Biochemist: This site mixes greasy side chains with charged ones and a histidine, so a binder has to cover the former without stranding the latter. The target is the hydrogenase assembly chaperone HypC/HupF, and the binder is a nanobody.

Target: MCVAVPAEVLEIKEGNIGLVDYGNLKQEVRLDLVDVKVGEYVLVHVGFAIQRLSREEGLETLEIFKQVYAALEE

Starting nanobody: QVQLVESGGGLVQAGGSLRLSCAASESLSNYLLIGWFRQAPGPEREFVATIFWREGATYYRNSVKGRFTISRDNAKNTVYLQMNNMKPEDTAVYYCAAIPSDPPSPLDGKFYWGQGTQVTVSS

Co-folded model of the target and the binder:
């Protein structure tokens, strides 16, 4: 099971391909399943963005994930 | 060679329900994902719902969450879209679409499309 960390959309390319950023890792993903803009966030599954988050939602979700990550490391 | 045949479209009153079927020509295990898109007059086709075969994971367009449910029947090679509490804005041609699992990566996969089935929701 993949832990879904929000990734920021840095670039939207032709063919519904997006470059997204997890911080230390950038990945090309398919955008066929979402309507998203550069600067917003996505959750990714099997190379597809499957959920759009606004920039505010993405930043808020990242904070929650940081708290969960800290709990799992204990 | 992917062949997809939709059925179950029709006319429904607002608040009503319909179930769409998509019969696939091959075992559903041959697909990375299979799902539904729709197209109303004017706009591009928009995503509605999908199921990723391996995990059985399902994803929905936000505007249909809680109202639509995608499911599968592997024995019949069929994917269903149960549409409840329908609204006039759900009026569209609904297309079944799938990506075969044989591409080396998701970036290489192309959607194969069915012929579409008309769904009309009267107010």
């Amino acid at each position: 099971m993949c832990v879904a960390v929000p990734a920021e959309v840095l670039e939207i390319k032709e063919g519904n391909i997006g470059l997204v950023d997890y911080g230390n890792l950038k990945q090309e993903v398919r955008l066929d399943l979402v309507d998203v803009k550069v600067g917003e966030y996505v959750l990714v599954h099997v190379g597809f963005a499957i959920q759009r988050l606004s920039r505010e939602e993405g930043l808020e979700t990242l904070e929650i994930f940081k708290q969960v990550y800290a709990a799992l490391e204990e | 060679q992917v062949q997809l045949v939709e059925s179950g479209g029709g006319l429904v009153q607002a608040g009503g329900s319909l179930r769409l079927s998509c019969a696939a020509s091959e075992s559903l295990s041959n697909y990375l994902l299979i799902g539904w898109f729709r197209q109303a007059p004017g706009p591009e086709r928009e995503f509605v719902a999908t199921i990723f075969w391996r995990e059985g994971a399902t994803y929905y367009r936000n505007s249909v969450k809680g109202r639509f449910t995608i499911s599968r029947d592997n024995a019949k090679n069929t994917v269903y879209l149960q549409m409840n509490n329908m609204k006039p804005e759900d009026t569209a041609v609904y297309y079944c679409a799938a990506i075969p699992s044989d591409p080396p990566s998701p970036l290489d996969g192309k959607f194969y499309w069915g012929q579409g089935t008309q769904v009309t929701v009267s107010s």

Structural biologist: All structures and outcomes here are computed, with each effect judged by comparing predicted interfaces rather than by measurement. Numbering is sequential along each chain, with no antibody scheme. Each candidate is made from the incumbent, the best nanobody so far, and compared with it.

Biochemist: Take Leu33→Ile with Gly109→Tyr. The nanobody's Leu33, in CDR1, rests on target Phe48, while Gly109 in CDR3 makes a backbone hydrogen bond to target Arg30.

Structural biologist: Predicted binding is reduced, and the model finds no reliable pose. A ring might crowd the backbone where glycine fits, but either mutation could be responsible.

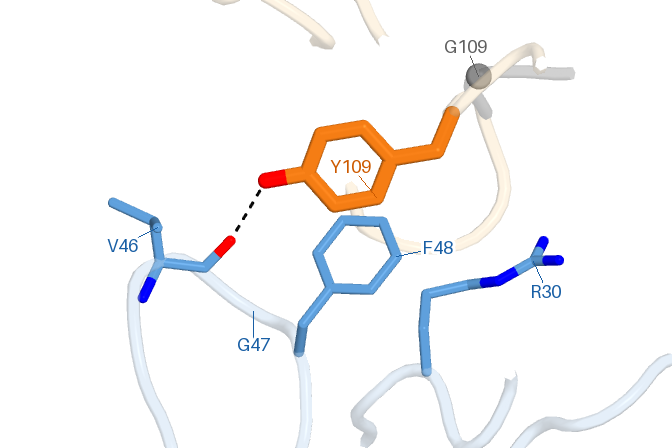
Gly109→Tyr near target Arg30, Val46, Gly47 and Phe48, with the old side chain gray, the new one orange and target residues blue. In every panel, a dashed line is a polar contact in that particular model; a bond that most other predictions lack is treated as absent in the text.

Biochemist: What about Phe52→Asn with Ile99→Val? Phe52 in CDR2 covers target Leu33, His45, Val46, Phe48 and Ile50; Ile99 in CDR3 meets that same Phe48.

Structural biologist: The pair is predicted to be very harmful, and the placement becomes uncertain. Both mutations remove hydrophobic surface, probably leaving that patch poorly covered.

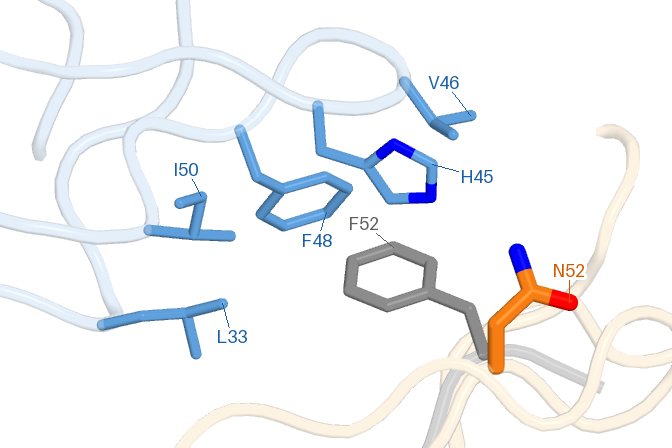
Phe52→Asn, laid onto the earlier pose, with target Leu33, His45, Val46, Phe48 and Ile50.

Biochemist: And Glu55→Lys with Gly109→Arg? Glu55 in CDR2 lies against target His45, and Gly109 has its bond to target Arg30.

Structural biologist: This candidate is less likely to bind, by the model, and has no trustworthy pose. Added positive charge near an arginine and a histidine may be unfavorable.

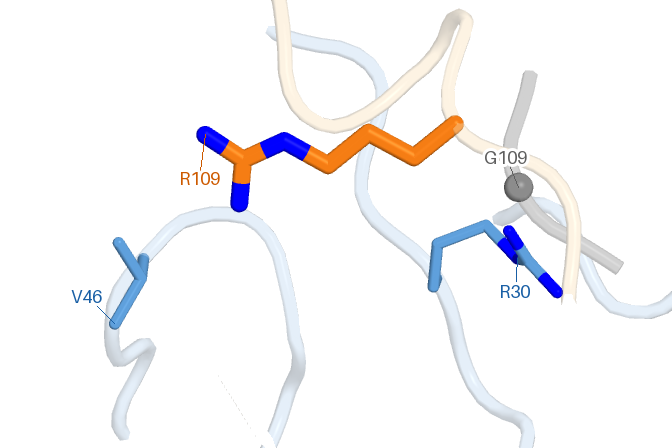
Gly109→Arg beside target Arg30 and Val46.

Biochemist: In CDR3, consider Lys110→Glu with Phe111→Trp. Lys110 grazes target Arg30, and Phe111 sits against target Asp32.

Structural biologist: Predicted binding is improved, making this the incumbent. Trp111 keeps that packing, hydrogen-bonds to target Asp32 and reaches target Leu33, plausibly because indole offers both an NH donor and a broader face. Glu110 has no lasting contact but may relieve repulsion from target Arg30, so the credit cannot be divided.

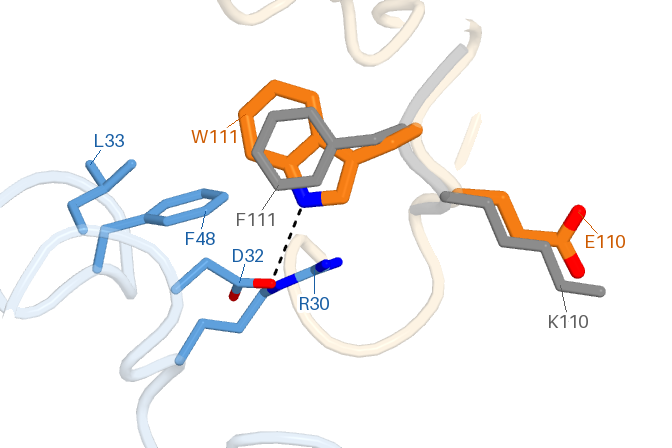
Phe111→Trp and Lys110→Glu with target Arg30, Asp32, Leu33 and Phe48.

Biochemist: How about Glu55→Tyr with Leu107→Tyr? Glu55 now hydrogen-bonds to target His45 as well as packing there, and Leu107 in CDR3 lies on target Glu28 and Val29.

Structural biologist: They are predicted to destabilize the complex. Tyr55 only skims target His45 and Val46. Tyr107 reaches target Ile17 and bonds to Glu28 but leaves Val29, while the nanobody's Phe52 loses target Phe48. Those losses seem to outweigh the gains, which include the nanobody's Leu32 meeting target Val46 and Phe48.

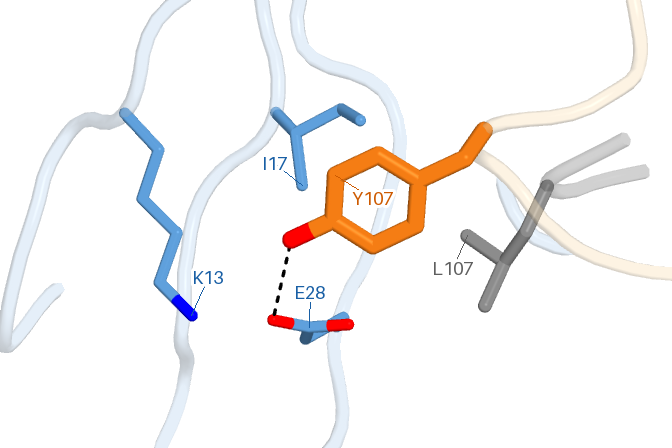
Leu107→Tyr, with the old binder laid onto the new pose, near target Lys13, Ile17 and Glu28.

Biochemist: What does Tyr59→Met do? That CDR2 tyrosine spans target His45 and Ile50.

Structural biologist: The candidate is predicted to bind much more weakly. Met59 retains target Ile50 but loses His45, suggesting that a flexible chain cannot replace a flat ring across both.

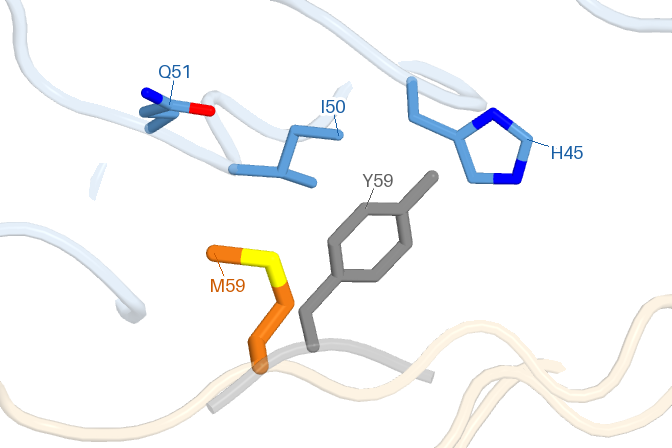
Tyr59→Met with target His45, Ile50 and Gln51.

Biochemist: And Glu55→Asp, shortening the acid that packs against target His45 and hydrogen-bonds to it?

Structural biologist: It is predicted to be helpful and joins the incumbent. Asp55 keeps the hydrogen bond without the packing. A shorter chain may hold its carboxylate in place at less cost in flexibility.

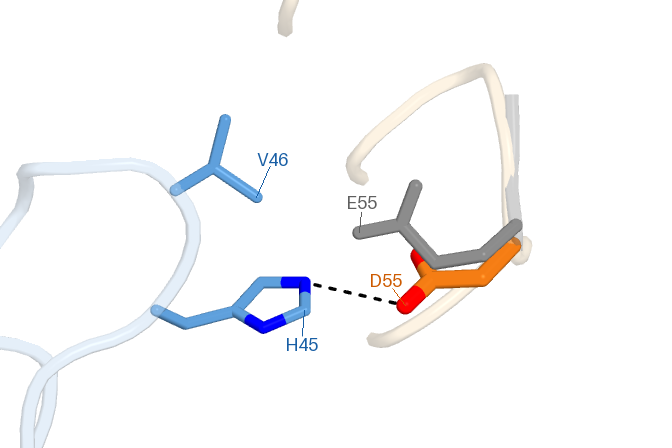
Glu55→Asp beside target His45 and Val46.

Biochemist: Take Trp53→Ile in CDR2 with Pro103→Val in CDR3. Neither original residue touches the target consistently.

Structural biologist: Together they are predicted to stabilize the complex, so both are carried forward. The replacements make no persistent contact either, though the nanobody's Pro106 now packs against target Val46. The loops may settle differently, but the contacts offer little explanation.

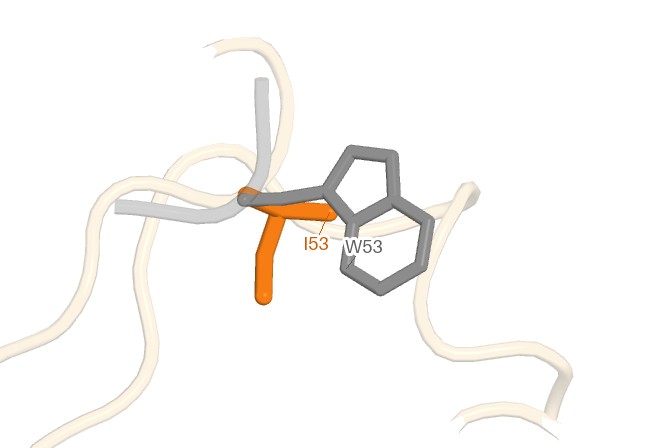
Trp53→Ile, with no target residue close enough to draw.

Biochemist: What of Tyr59→Gly with Leu107→Phe? The tyrosine covers target His45 and Ile50, the leucine target Glu28 and Val29.

Structural biologist: Predicted binding is sharply reduced. Gly59 hardly reaches target Ile50, while Phe107 meets target Ile17, Glu28 and Arg30 but loses Val29. Removing the tyrosine ring is a likely cause, though not isolated here.

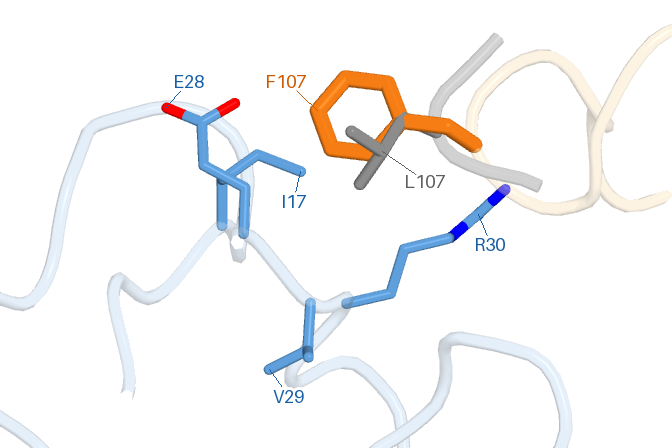
Leu107→Phe with target Ile17, Glu28, Val29 and Arg30.

Biochemist: Suppose Tyr59→Leu comes alone, at that same contact with target His45 and Ile50.

Structural biologist: It is predicted to be harmful. Leu59 touches target Leu33 and Ile50 but misses His45, and the nanobody's Pro106 slips off target Val46. As with methionine, hydrophobicity alone appears insufficient.

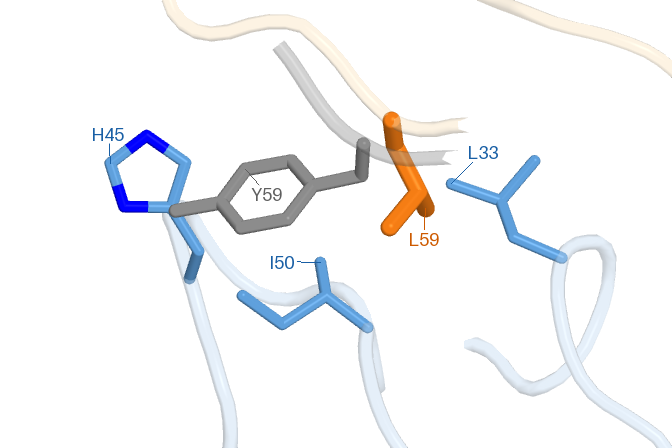
Tyr59→Leu with target Leu33, His45 and Ile50.

Biochemist: Then Phe52→Ile with Asp55→Ile? Phe52 lies over target His45, Val46, Phe48 and Ile50, and Asp55 bonds to that histidine.

Structural biologist: By the model, this candidate is far less likely to bind. No dependable pose emerges, perhaps because a broad ring and a hydrogen-bond acceptor disappear together.

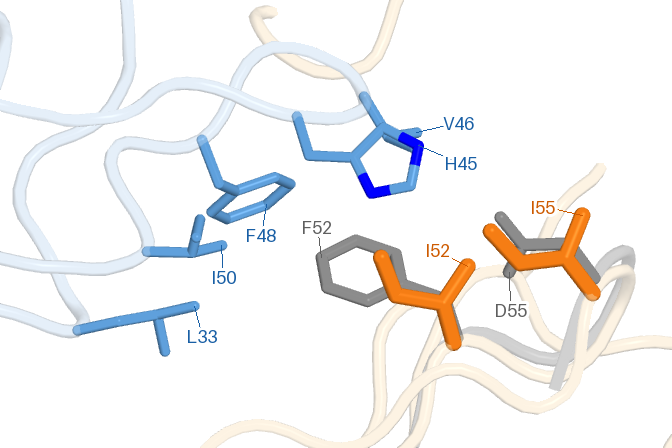
Phe52→Ile and Asp55→Ile with target Leu33, His45, Val46, Phe48 and Ile50.

Biochemist: Consider Leu32→Met with Tyr59→Gln. The nanobody's Leu32, in CDR1, brushes target Val46 and Phe48; Tyr59 bridges target His45 and Ile50.

Structural biologist: Weaker binding is predicted. Met32 packs against target Phe48, Gln59 packs on target Ile50 and bonds to its backbone, and the nanobody's Thr50 and Phe52 pick up target Leu33. Yet position 59 again loses target His45, which may matter more.

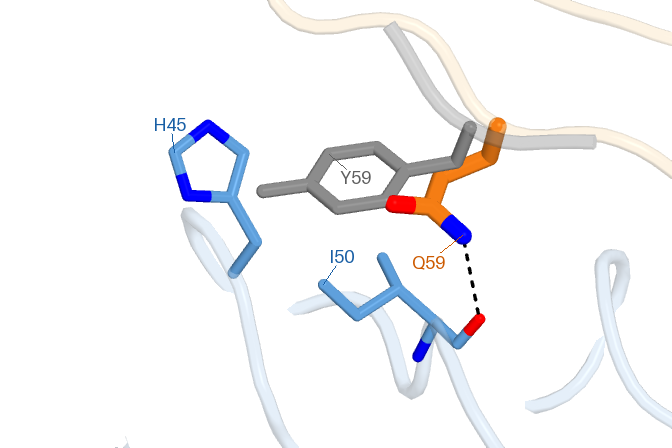
Tyr59→Gln with target His45 and Ile50.

Biochemist: What happens with Pro106→Leu and Leu107→Tyr? Pro106 rests on target Val46 and Gly47, its backbone bonded to target Arg30. Leu107 contacts target Glu28 and Val29.

Structural biologist: The combination is predicted to destabilize the complex. Leu106 merely packs against target Arg30, without the hydrogen bond, and Tyr107 scarcely reaches target Glu28. Proline's rigidity may help position this stretch of CDR3.

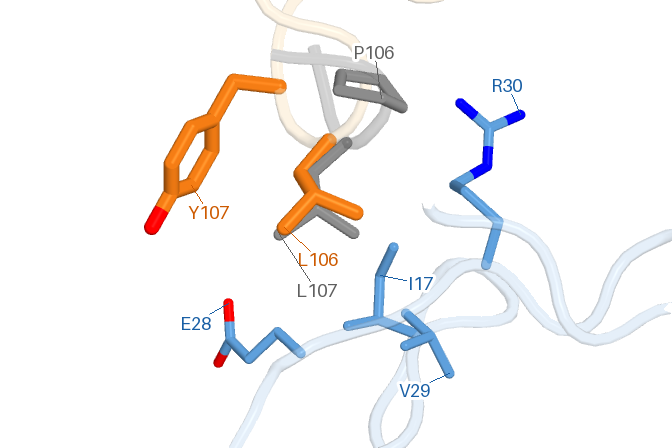
Pro106→Leu and Leu107→Tyr, with the old binder laid onto the new pose, near target Ile17, Glu28, Val29 and Arg30.

Biochemist: And Leu33→Met with Leu107→Phe? The nanobody's Leu33 meets target Phe48, and Leu107 meets target Glu28 and Val29.

Structural biologist: Predicted binding is reduced. Both keep their partners, with Met33 adding target Leu33 and Phe107 adding target Ile17 and Arg30. The nanobody's Pro106 loses target Val46, but otherwise the contacts do not explain the decline.

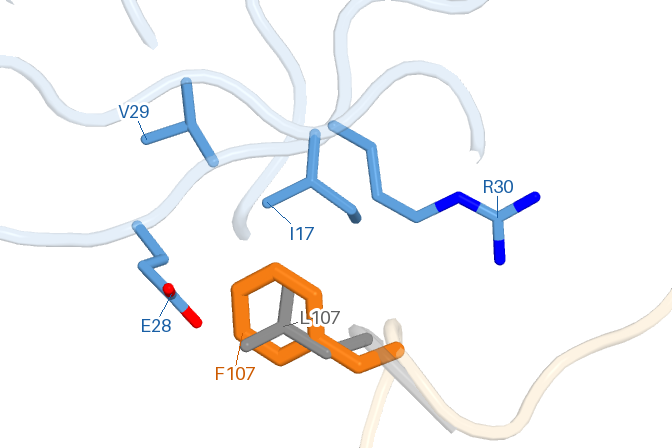
Leu107→Phe with target Ile17, Glu28, Val29 and Arg30.

Biochemist: How does Leu33→Phe fare with Pro106→Ile? Those nanobody residues pack on target Phe48 and on target Val46 and Gly47 respectively, with the proline also bonded to target Arg30.

Structural biologist: They are predicted to be very harmful. Phe33 stays on target Phe48. Ile106 keeps the backbone bond but trades target Val46 and Gly47 for Phe48, so the two larger side chains may crowd one spot.

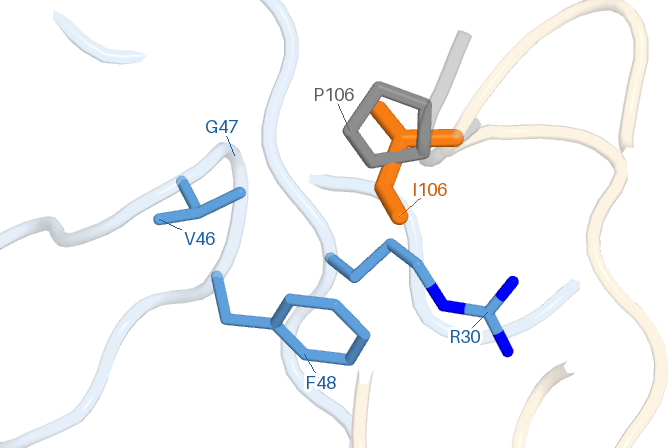
Pro106→Ile with target Arg30, Val46, Gly47 and Phe48.

Biochemist: What about Leu33→Tyr with Pro106→Gly, starting from those same contacts?

Structural biologist: Much weaker binding is predicted. Tyr33 keeps target Phe48 and bonds to the backbone of target His45, but Gly106 retains only its bond to target Arg30. Elsewhere, Phe52 loses target Phe48 and Ile50, and Trp111 stops packing on target Asp32. A bulkier residue and a looser loop may unsettle the whole interface.

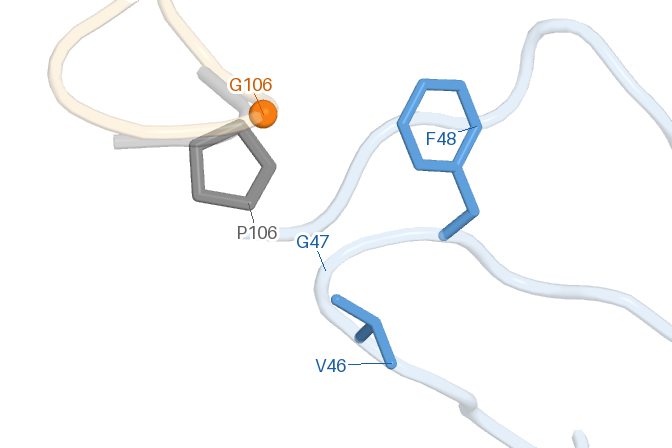
Pro106→Gly near target Val46, Gly47 and Phe48.

Biochemist: Take Ala57→Gln with Trp111→Tyr. Ala57 in CDR2 sits against target His45; Trp111 bonds to target Asp32 and covers both it and target Leu33.

Structural biologist: The model makes this candidate less likely to bind. Gln57 only glances off target His45, and Tyr111 preserves both interactions with target Asp32 but loses Leu33. Lost packing at either position could account for it.

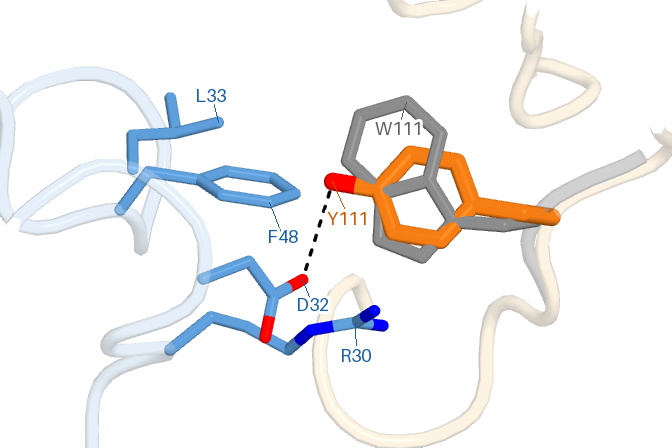
Trp111→Tyr with target Arg30, Asp32, Leu33 and Phe48.

Biochemist: And Phe52→Trp with Leu107→Ile? The ring covers target His45, Val46, Phe48 and Ile50, the leucine target Glu28 and Val29.

Structural biologist: Predicted binding is reduced. Those contacts all survive, with Trp52 adding target Leu33 and Ile107 adding target Ile17. The contacts give no reason, though a poorer fit in shape is possible.

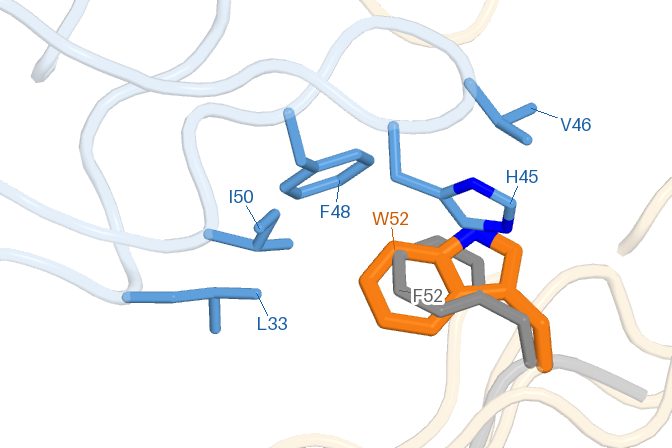
Phe52→Trp with target Leu33, His45, Val46, Phe48 and Ile50.

Biochemist: What does Phe52→Asn do by itself, given the ring's hold on target His45, Val46, Phe48 and Ile50?

Structural biologist: It is predicted to destabilize the complex severely. Asn52 makes only faint contact with target His45 and Val46, and Trp111 loses its packing on target Asp32. A salt bridge from the nanobody's Arg61 to target Asp35 does not compensate. A small polar amide probably leaves too much of the greasy patch bare.

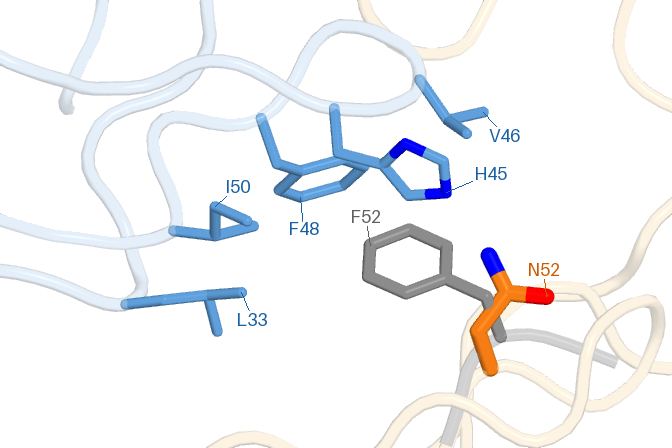
Phe52→Asn with target Leu33, His45, Val46, Phe48 and Ile50.

Biochemist: Which design comes out best overall?

Structural biologist: The incumbent carrying Trp53→Ile, Glu55→Asp, Pro103→Val, Lys110→Glu and Phe111→Trp. It is predicted to bind much more tightly than the starting nanobody, with moderate confidence in the modelled interface.

Final nanobody: QVQLVESGGGLVQAGGSLRLSCAASESLSNYLLIGWFRQAPGPEREFVATIFIRDGATYYRNSVKGRFTISRDNAKNTVYLQMNNMKPEDTAVYYCAAIPSDVPSPLDGEWYWGQGTQVTVSS

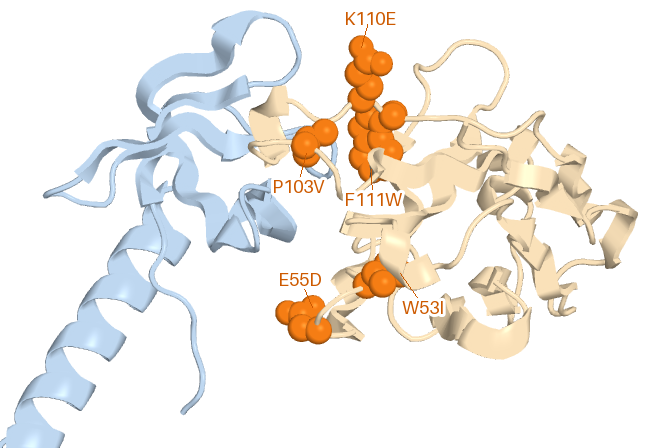
The whole final complex, with the target pale blue, the binder pale orange and side chains that differ from the start as orange spheres.

Biochemist: So what does this target want from a binder?

Structural biologist: The predictions favor aromatic cover in CDR2, with Phe52 over target His45, Val46, Phe48 and Ile50, and Tyr59 across target His45 and Ile50. A short acid at nanobody position 55 bonds to that histidine, with little Ala57 alongside. The nanobody's Leu33 and Ile99 flank target Phe48, and its framework Phe47 covers target Leu33.

In CDR3, they favor Pro106 against target Val46 and Gly47, Leu107 on target Glu28 and Val29, and backbone bonds from Pro106 and Gly109 to target Arg30. Trp111 supplies a donor for target Asp32 and a broad face for target Leu33. Much of this rests on paired mutations, so individual preferences are tentative.

The predictions most clearly disfavor losing the ring at nanobody position 52 or 59. They also lean against replacing Pro106 or Gly109, and against extra bulk at nanobody positions 33 and 107, even when it brings more contacts.